Side-chain replacements in a minibinder against a DUF985 protein

The target was a DUF985 domain-containing protein from Actinomycetota.

Target sequence: MNKDELIAKLDLQPLEGEGGLYSAIYRDELSNAIYFMVVSPDFSAWHRLPQAELWLHLSGDPLLLHTIENGQLVSNQLDQEGKTLSYQVPANTWMAAESLGSYSLLSCFLAPAFSTMELIGKDELISQFPNIANLPELFHE

Starting binder sequence: MTDYSKLTLPELKAEQKRLRQRQAERKAAARARGPKVLAGGSDLTPEEQREFYEIEDAIALVRDEILRRQ

Structure prediction before any mutation:
Amino acid sequence: MNKDELIAKLDLQPLEGEGGLYSAIYRDELSNAIYFMVVSPDFSAWHRLPQAELWLHLSGDPLLLHTIENGQLVSNQLDQEGKTLSYQVPANTWMAAESLGSYSLLSCFLAPAFSTMELIGKDELISQFPNIANLPELFHE
Amino acid sequence: MTDYSKLTLPELKAEQKRLRQRQAERKAAARARGPKVLAGGSDLTPEEQREFYEIEDAIALVRDEILRRQ
Repeated sequence: MNKDELIAKLDLQPLEGEGGLYSAIYRDELSNAIYFMVVSPDFSAWHRLPQAELWLHLSGDPLLLHTIENGQLVSNQLDQEGKTLSYQVPANTWMAAESLGSYSLLSCFLAPAFSTMELIGKDELISQFPNIANLPELFHE
Repeated sequence: MTDYSKLTLPELKAEQKRLRQRQAERKAAARARGPKVLAGGSDLTPEEQREFYEIEDAIALVRDEILRRQ
């Protein structure tokens, strides 16, 4: 199934602020999950959540997931053919993501369920982490 | 809860369009209050958030019923 077929079948819609396309899989009092697609040249901009978030690669091109953990840039490639299908981003952790090809489709799971999301600008993120070299430039403003 | 298994495929697609339109209206109302209100529904009142997620859940159920028939 190609990108356009997946967008139509999964009813994917723009995710404002962060970027990418999403639709709900489910939501209850304990947790929620979405389908999430990153379509180049769009990306998931630097943001953080109060919850830990599991990223699970479903199809398409490899996704490069960046986090700042313990003051260090960590980058994990998620794909169907490599070593890593999934990665859990810890609660309150800055993260961003980009497709390494045309598109990447994932599921994102949160426990507890989604509440708020914090975006961050380039100057502020650099100010918080001045010792990180080569911080990926994944900002929408 | 609406039992989407009793709808025909055209009725499911009509319901999908209706739910998308209603969700777009909720987003537009949030945008009208200011530029920061739009990010993931985080600036919605508790009552607005509840309705937003109820609509989102309904959209997911309709989508899944459509997929089961294909």

All structures and binding outcomes here were predicted by computation, not measured.

Trial 1. D57R and R63I changed the binder's second helix. Asp57 had only grazed target Arg27, whereas Arg63 had rested against target Leu10, Asp11 and Tyr35 and hydrogen-bonded to Ser23 and the Ala24 backbone. The pair was predicted to be strongly deleterious, and no reliable binding pose emerged. Isoleucine lacks arginine's reach and hydrogen-bonding groups, a likely cause, although Arg57 might also have repelled target Arg27.

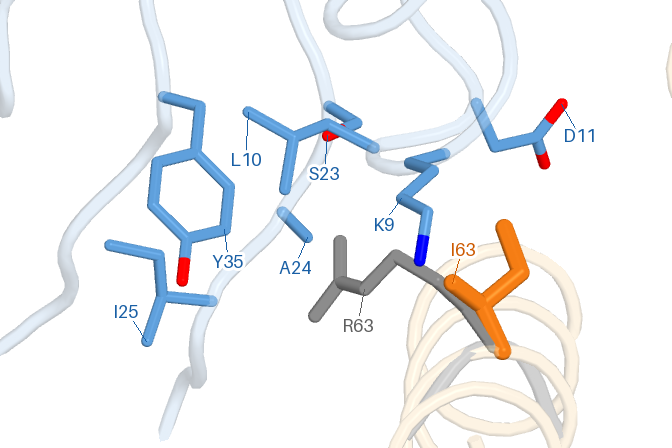
R63I overlaid on the earlier pose, with the old side chain in gray, the new one in orange, and target residues including Asp11, Ser23 and Tyr35 in blue. Dashes in these pictures mark polar contacts in a single prediction; some don't hold up in repeat predictions, and the text doesn't count them.

Trial 2. Y53I and R63E were tried on the starting design, where Tyr53 leaned on target Arg27 and Arg63 bonded to target Ser23 and Ala24. These replacements were predicted to be severely damaging. The binder could not be placed with confidence. Glutamate would bring negative charge close to target Asp11, and isoleucine would remove a flat ring from beside Arg27, so either could have been responsible.

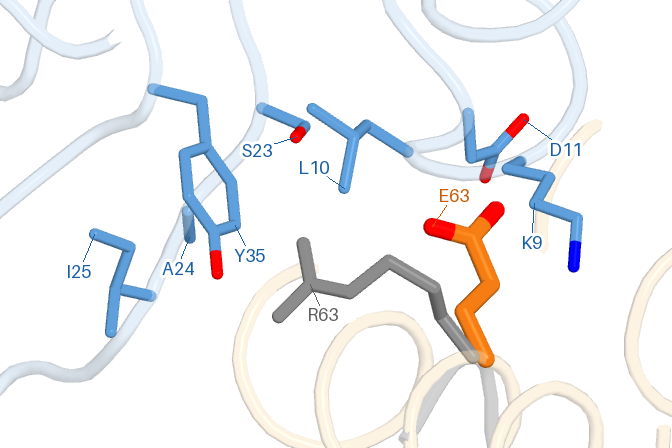
R63E overlaid on the earlier pose, near target Leu10, Asp11, Ser23 and Tyr35.

Trial 3. E56W replaced a second-helix glutamate that hydrogen-bonded to target Tyr22 and touched Ala24. On its own, it was predicted to be highly deleterious, leaving no dependable pose. Tryptophan probably could neither accept the hydrogen bond nor fit its large ring into the space.

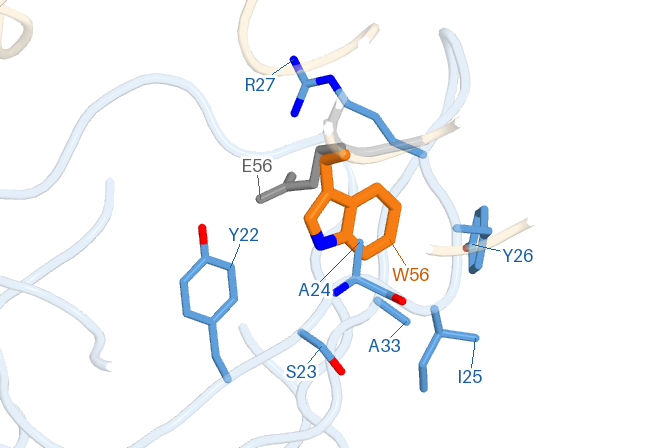
E56W superimposed on the earlier pose, with target Tyr22, Ala24 and their neighbours.

Trial 4. Q16L and A60L put a leucine in each helix. Gln16 had brushed target Asp11, and Ala60 had sat against target Ala24. The combination was predicted to be very damaging, and the complex had no convincing arrangement. Two facing alanines suggest a close approach of helix to strand that leucine could disturb, though A60L was not tested alone.

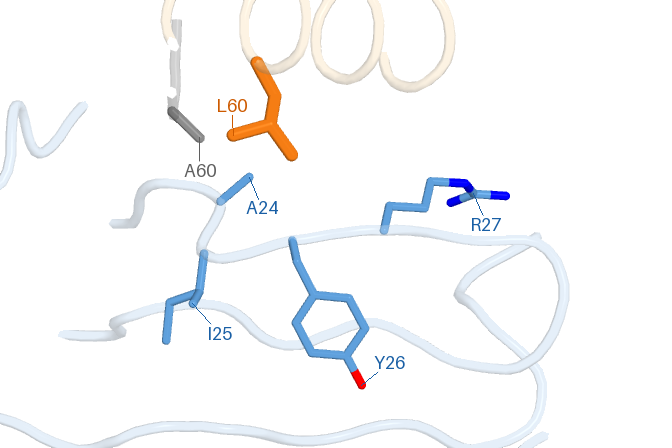
A60L beside target Ala24, Ile25, Tyr26 and Arg27.

Trial 5. A39F enlarged a binder loop residue that had no consistent contact with the target. It was predicted to be beneficial, and this variant replaced the starting design as the incumbent. Phe39 settled against target Leu15, presumably burying nonpolar surface that alanine could not reach.

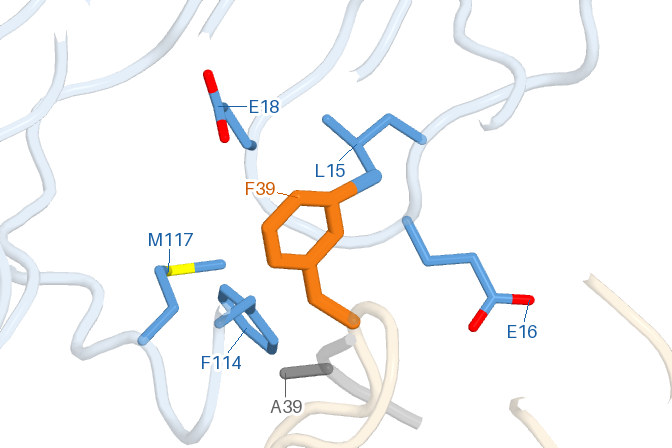
A39F among target Leu15, Glu16, Phe114 and Met117.

Trial 6. F39Y added a hydroxyl to the ring touching target Leu15, and D57G removed a side chain that skimmed target Arg27. Together they were predicted to be deleterious. The pose shifted, and Tyr39 found no lasting contact. Binder Tyr53 gained target Phe114, but Glu56 left target Ala24 and Gln70 lost its bond to target Lys9. The cost of burying a hydroxyl, or a helix loosened by glycine, could explain this.

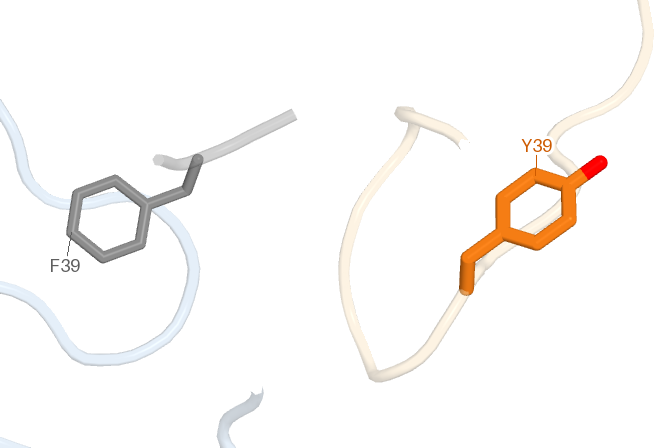
F39Y with the old binder overlaid on the new pose and no target residue near enough to draw.

Trial 7. Q49L and A60L altered the second helix, where Gln49 lightly touched target Ser115 and Ala60 met target Ala24. A strongly damaging effect was predicted, with no trustworthy pose. Because trial 4 shared A60L, suspicion fell on bulk at position 60, without clearing Q49L.

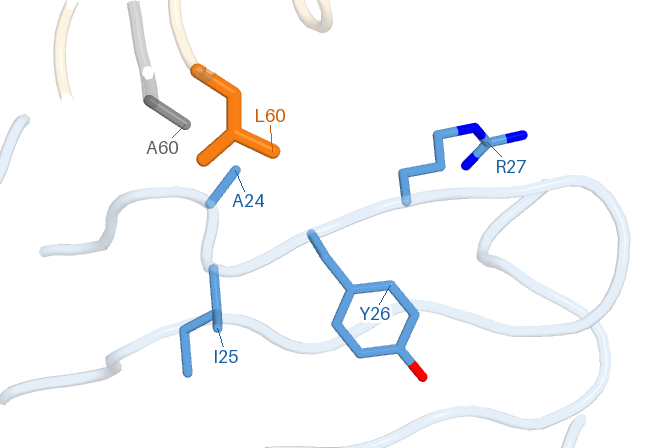
A60L facing target residues Ala24 through Arg27.

Trial 8. G40A, G41N and Y53F came together. Both loop glycines had grazed target Phe114, Gly41 also Ser115, while Tyr53 lay against target Arg27 and hydrogen-bonded to it. The set was predicted to be advantageous and joined Phe39 in the incumbent. Ala40 met target Leu119, Phe53 touched target Arg27 and Phe114, and Val37 reached target Glu16. The backbones of Asn41 and Phe39 bonded to that of target Met117, and Phe39 added a backbone bond to target Thr116. Glu56 lost target Ala24, and Gln70 its bond to target Lys9. Replacing flexible glycines may have ordered the loop, but no single replacement could be credited.

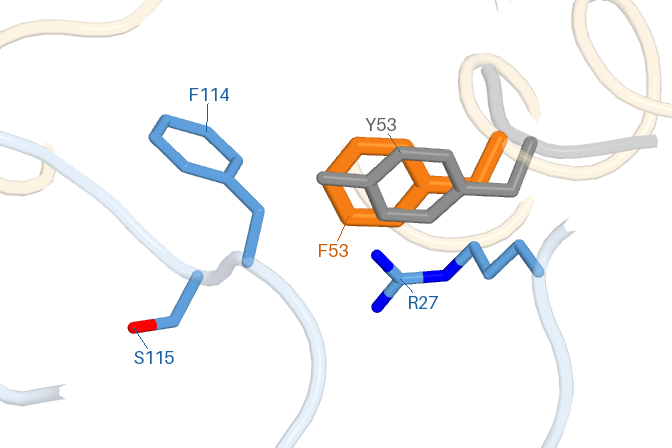
Y53F next to target Arg27, Phe114 and Ser115.

Trial 9. K36T, F53Y and D64G were combined. Loop residue Lys36 had marginal contact with target Glu16, as did helical Asp64 with target Ile25, while Phe53 touched target Arg27 and Phe114. The result was predicted to be severely deleterious, and no reliable complex formed in the model. Tyr53 had been compatible with earlier poses, so a helix weakened by glycine or a loop altered by threonine may have contributed.

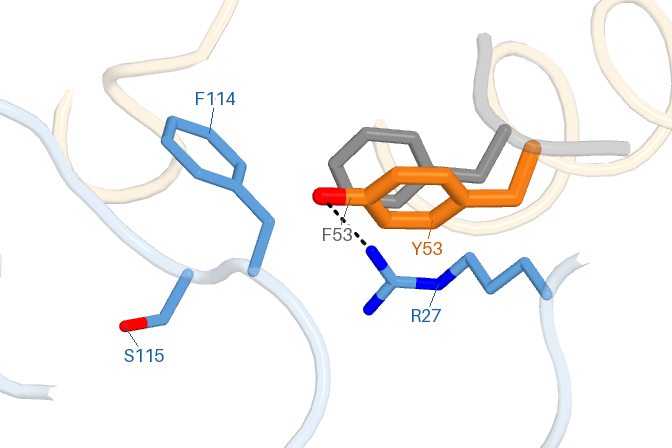
F53Y with target Arg27, Phe114 and Ser115.

Trial 10. F53Q exchanged the ring lying against target Arg27 and Phe114 for a polar amide. This single replacement was predicted to be highly damaging. The binder's placement became uncertain, suggesting that the site needed a broad aromatic face, which suits both arginine's flat charged group and a neighbouring phenylalanine.

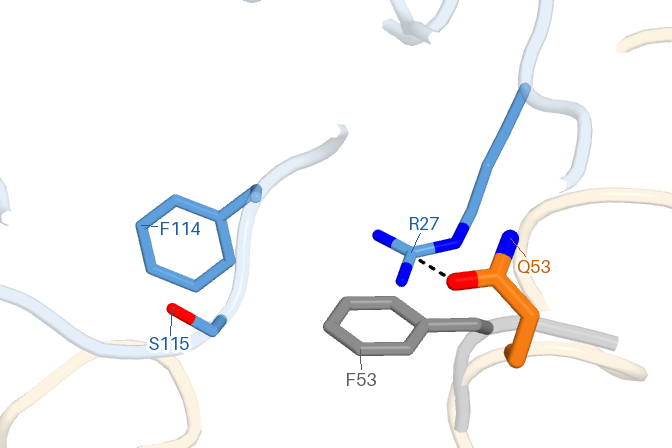
F53Q near target Arg27, Phe114 and Ser115.

Trial 11. K36R, F52K and I59F changed the loop and second helix. Lys36 had brushed target Glu16, Ile59 had brushed target Asp11, and Phe52 had no regular target partner. The trio was predicted to be strongly deleterious. Arg36 made no stable contact, while Lys52 and Phe59 only skimmed target Tyr22 and Asp11, respectively. Binder Lys27 gained a salt bridge to target Glu16, but Val37 left that residue, Phe39 left target Phe114, and Arg20 lost its bond to the target's Asp11 backbone. Perhaps Phe52 had supported the binder's own fold, though the contacts did not establish a cause.

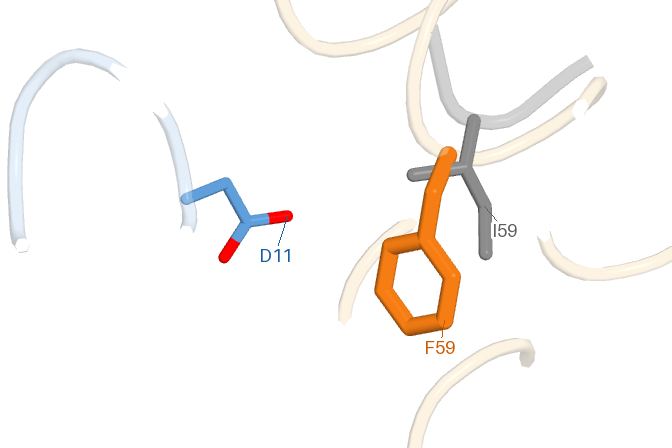
I59F beside target Asp11.

Trial 12. R20E reversed the charge of a first-helix arginine that formed a salt bridge with target Asp11, bonded to its backbone and touched Gln13. The reversal was predicted to be very damaging, and no credible pose remained. Repulsion between the new glutamate and target Asp11 was the likeliest explanation.

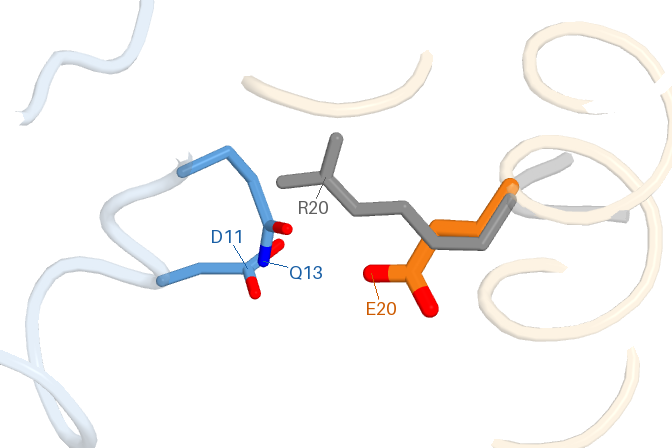
R20E overlaid on the earlier pose, with target Asp11 and Gln13.

Trial 13. F53M and R63I replaced the ring against target Arg27 and Phe114 and the arginine spanning target Leu10, Asp11, Ser23, Ala24 and Tyr35. They were predicted to be severely deleterious. No pose could be assigned confidently. Methionine may have been a poor substitute for a rigid ring, and isoleucine could not supply arginine's hydrogen bonds, but their effects were inseparable.

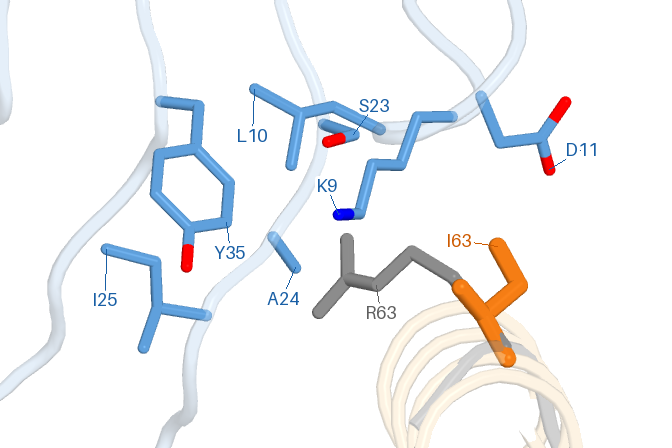
R63I superimposed on the earlier pose, among target Leu10, Asp11, Ser23, Ala24 and Tyr35.

Trial 14. R20H changed the arginine engaging target Asp11 and Gln13, and Q70D changed the binder's terminal residue, by then without a steady partner. The pair was predicted to be beneficial, and both entered the incumbent. His20 hydrogen-bonded to target Asp11 and rested against it and Gln13, while Asp70 formed a salt bridge with target Lys9. Binder Gln16 also bonded to target Asp11, and Glu56 regained target Ala24. Better polar pairing at either site could have helped.

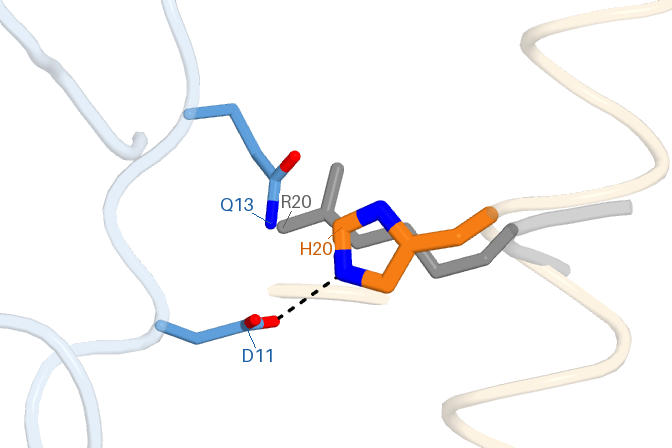
R20H alongside target Asp11 and Gln13.

Trial 15. H20R put arginine back in place of the histidine contacting target Asp11 and Gln13, with Asp70 retained. The reversion was predicted to be deleterious. Arg20 recovered its salt bridge and backbone bond to target Asp11, but binder Gln16 lost its hydrogen bond there. Histidine was thus favored in its own right, possibly because its compact ring let two binder residues share the aspartate.

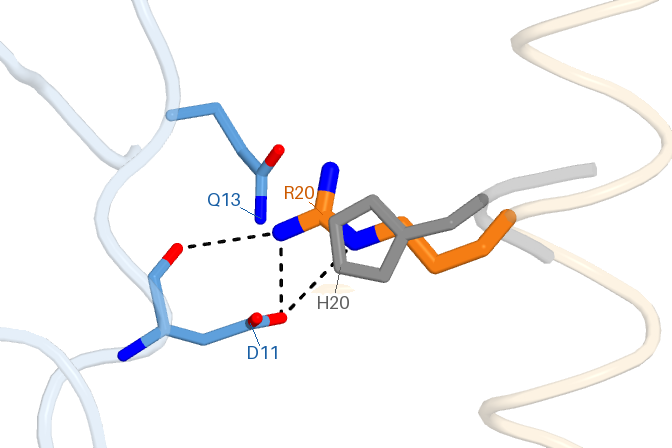
H20R with target Asp11 and Gln13.

Trial 16. A40L and F53I were made where Ala40 nestled against target Met117 and Leu119 and Phe53 lay on target Arg27. This combination was predicted to be strongly damaging and gave no dependable pose. Leucine may have crowded the loop, while losing the aromatic ring could have been costly, as in trial 10.

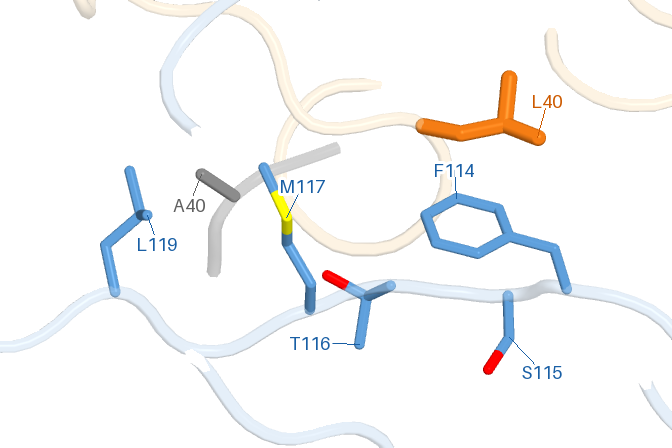
A40L overlaid on the earlier pose, near target Phe114, Met117 and Leu119.

Trial 17. F39L, N41G and R63I were introduced together. Phe39 and Asn41 had made backbone hydrogen bonds with target Thr116 and Met117 and touched Phe114 and Glu118, respectively, while Arg63 held its network around target Ser23. A highly deleterious effect was predicted. Leu39 touched target Leu15 and Phe114, but Gly41 disengaged and Ile63 kept only target Asp11. Val37 and Ala40 lost target Glu16 and Leu119, respectively, although Gln49 gained a bond to the target's Ser115 backbone. Both loop and helix seemed to have lost support.

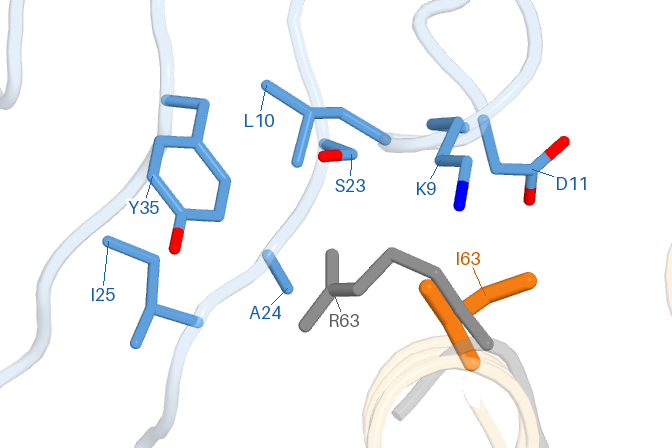
R63I amid target Leu10, Asp11, Ser23, Ala24 and Tyr35.

Trial 18. S42T and A60L replaced a loop serine with a backbone bond to target Thr116 and the alanine facing target Ala24. The two were predicted to be severely damaging. Leu60 still contacted target Ala24, but Thr42 only grazed target Thr116. Phe39 traded target Phe114 and Thr116 for Glu16 and Gly17, Val37 lost target Glu16, and His20 gained a bond to target Gln13. Leucine could therefore be accommodated, but its bulk or threonine's branching may have displaced the loop.

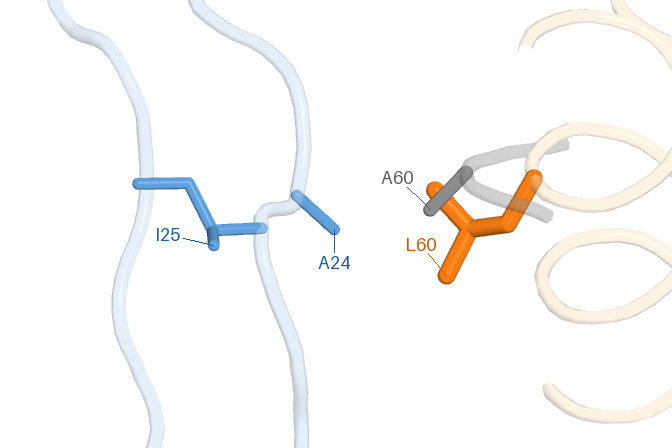
A60L opposite target Ala24 and Ile25.

Trial 19. V37P, N41G and E56A were combined. Val37 had touched target Glu16, Asn41 had engaged target Thr116 through Glu118, and Glu56 had bonded to target Tyr22 and touched Ala24. The set was predicted to be strongly deleterious. Pro37 found target Gly17 and Leu119, but Gly41 only brushed target Thr116 and Met117, and Ala56 scarcely reached target Ala24. The lost hydrogen bonds probably outweighed proline's new contacts.

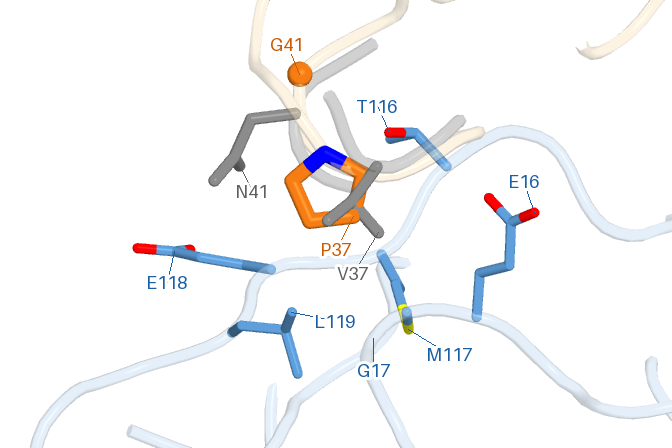
V37P and N41G with target Glu16, Gly17 and Thr116 through Leu119.

The best design was the incumbent from trial 14, carrying R20H, A39F, G40A, G41N, Y53F and Q70D. Together these were predicted to be highly advantageous over the start, with a confidently modelled interface.

Final binder sequence: MTDYSKLTLPELKAEQKRLHQRQAERKAAARARGPKVLFANSDLTPEEQREFFEIEDAIALVRDEILRRD

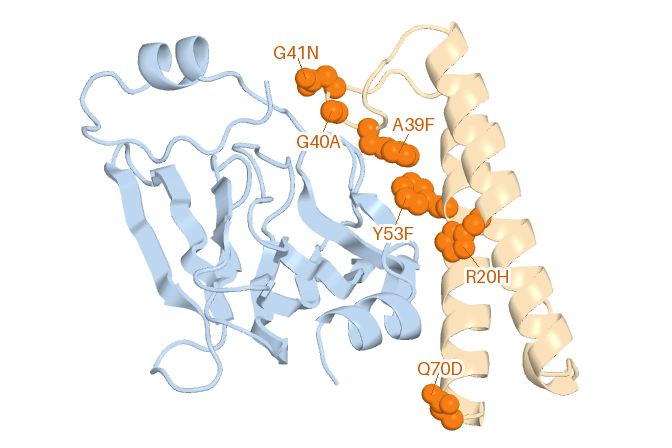
The whole final complex, with the target pale blue, the binder pale orange and the side chains that differ from the start as orange spheres.

For this target, the predictions favored a second helix with an aromatic ring at position 53 against target Arg27 and a glutamate at 56 bonding to target Tyr22, both supported by single replacements. They also favored a small alanine at 60 opposite target Ala24 and a long, hydrogen-bonding arginine at 63 reaching target Ser23, although those positions changed only alongside others. Near target Asp11, histidine at binder position 20 was preferred to arginine, with binder Gln16 as a second bonding partner. Binder Asp70 complemented target Lys9, but its separate benefit remained uncertain.

In the binder's loop, the predictions favored hydrophobic Phe39, followed by the jointly introduced Ala40 and Asn41, with the backbone bonded to target Thr116 and Met117. They argued against an acid at binder position 20, tryptophan at 56 and nonaromatic residues at 53. On the evidence of combined replacements, they also disfavored losing Arg63, placing leucine at 40 or 60, and putting glycine at 41 or within the second helix.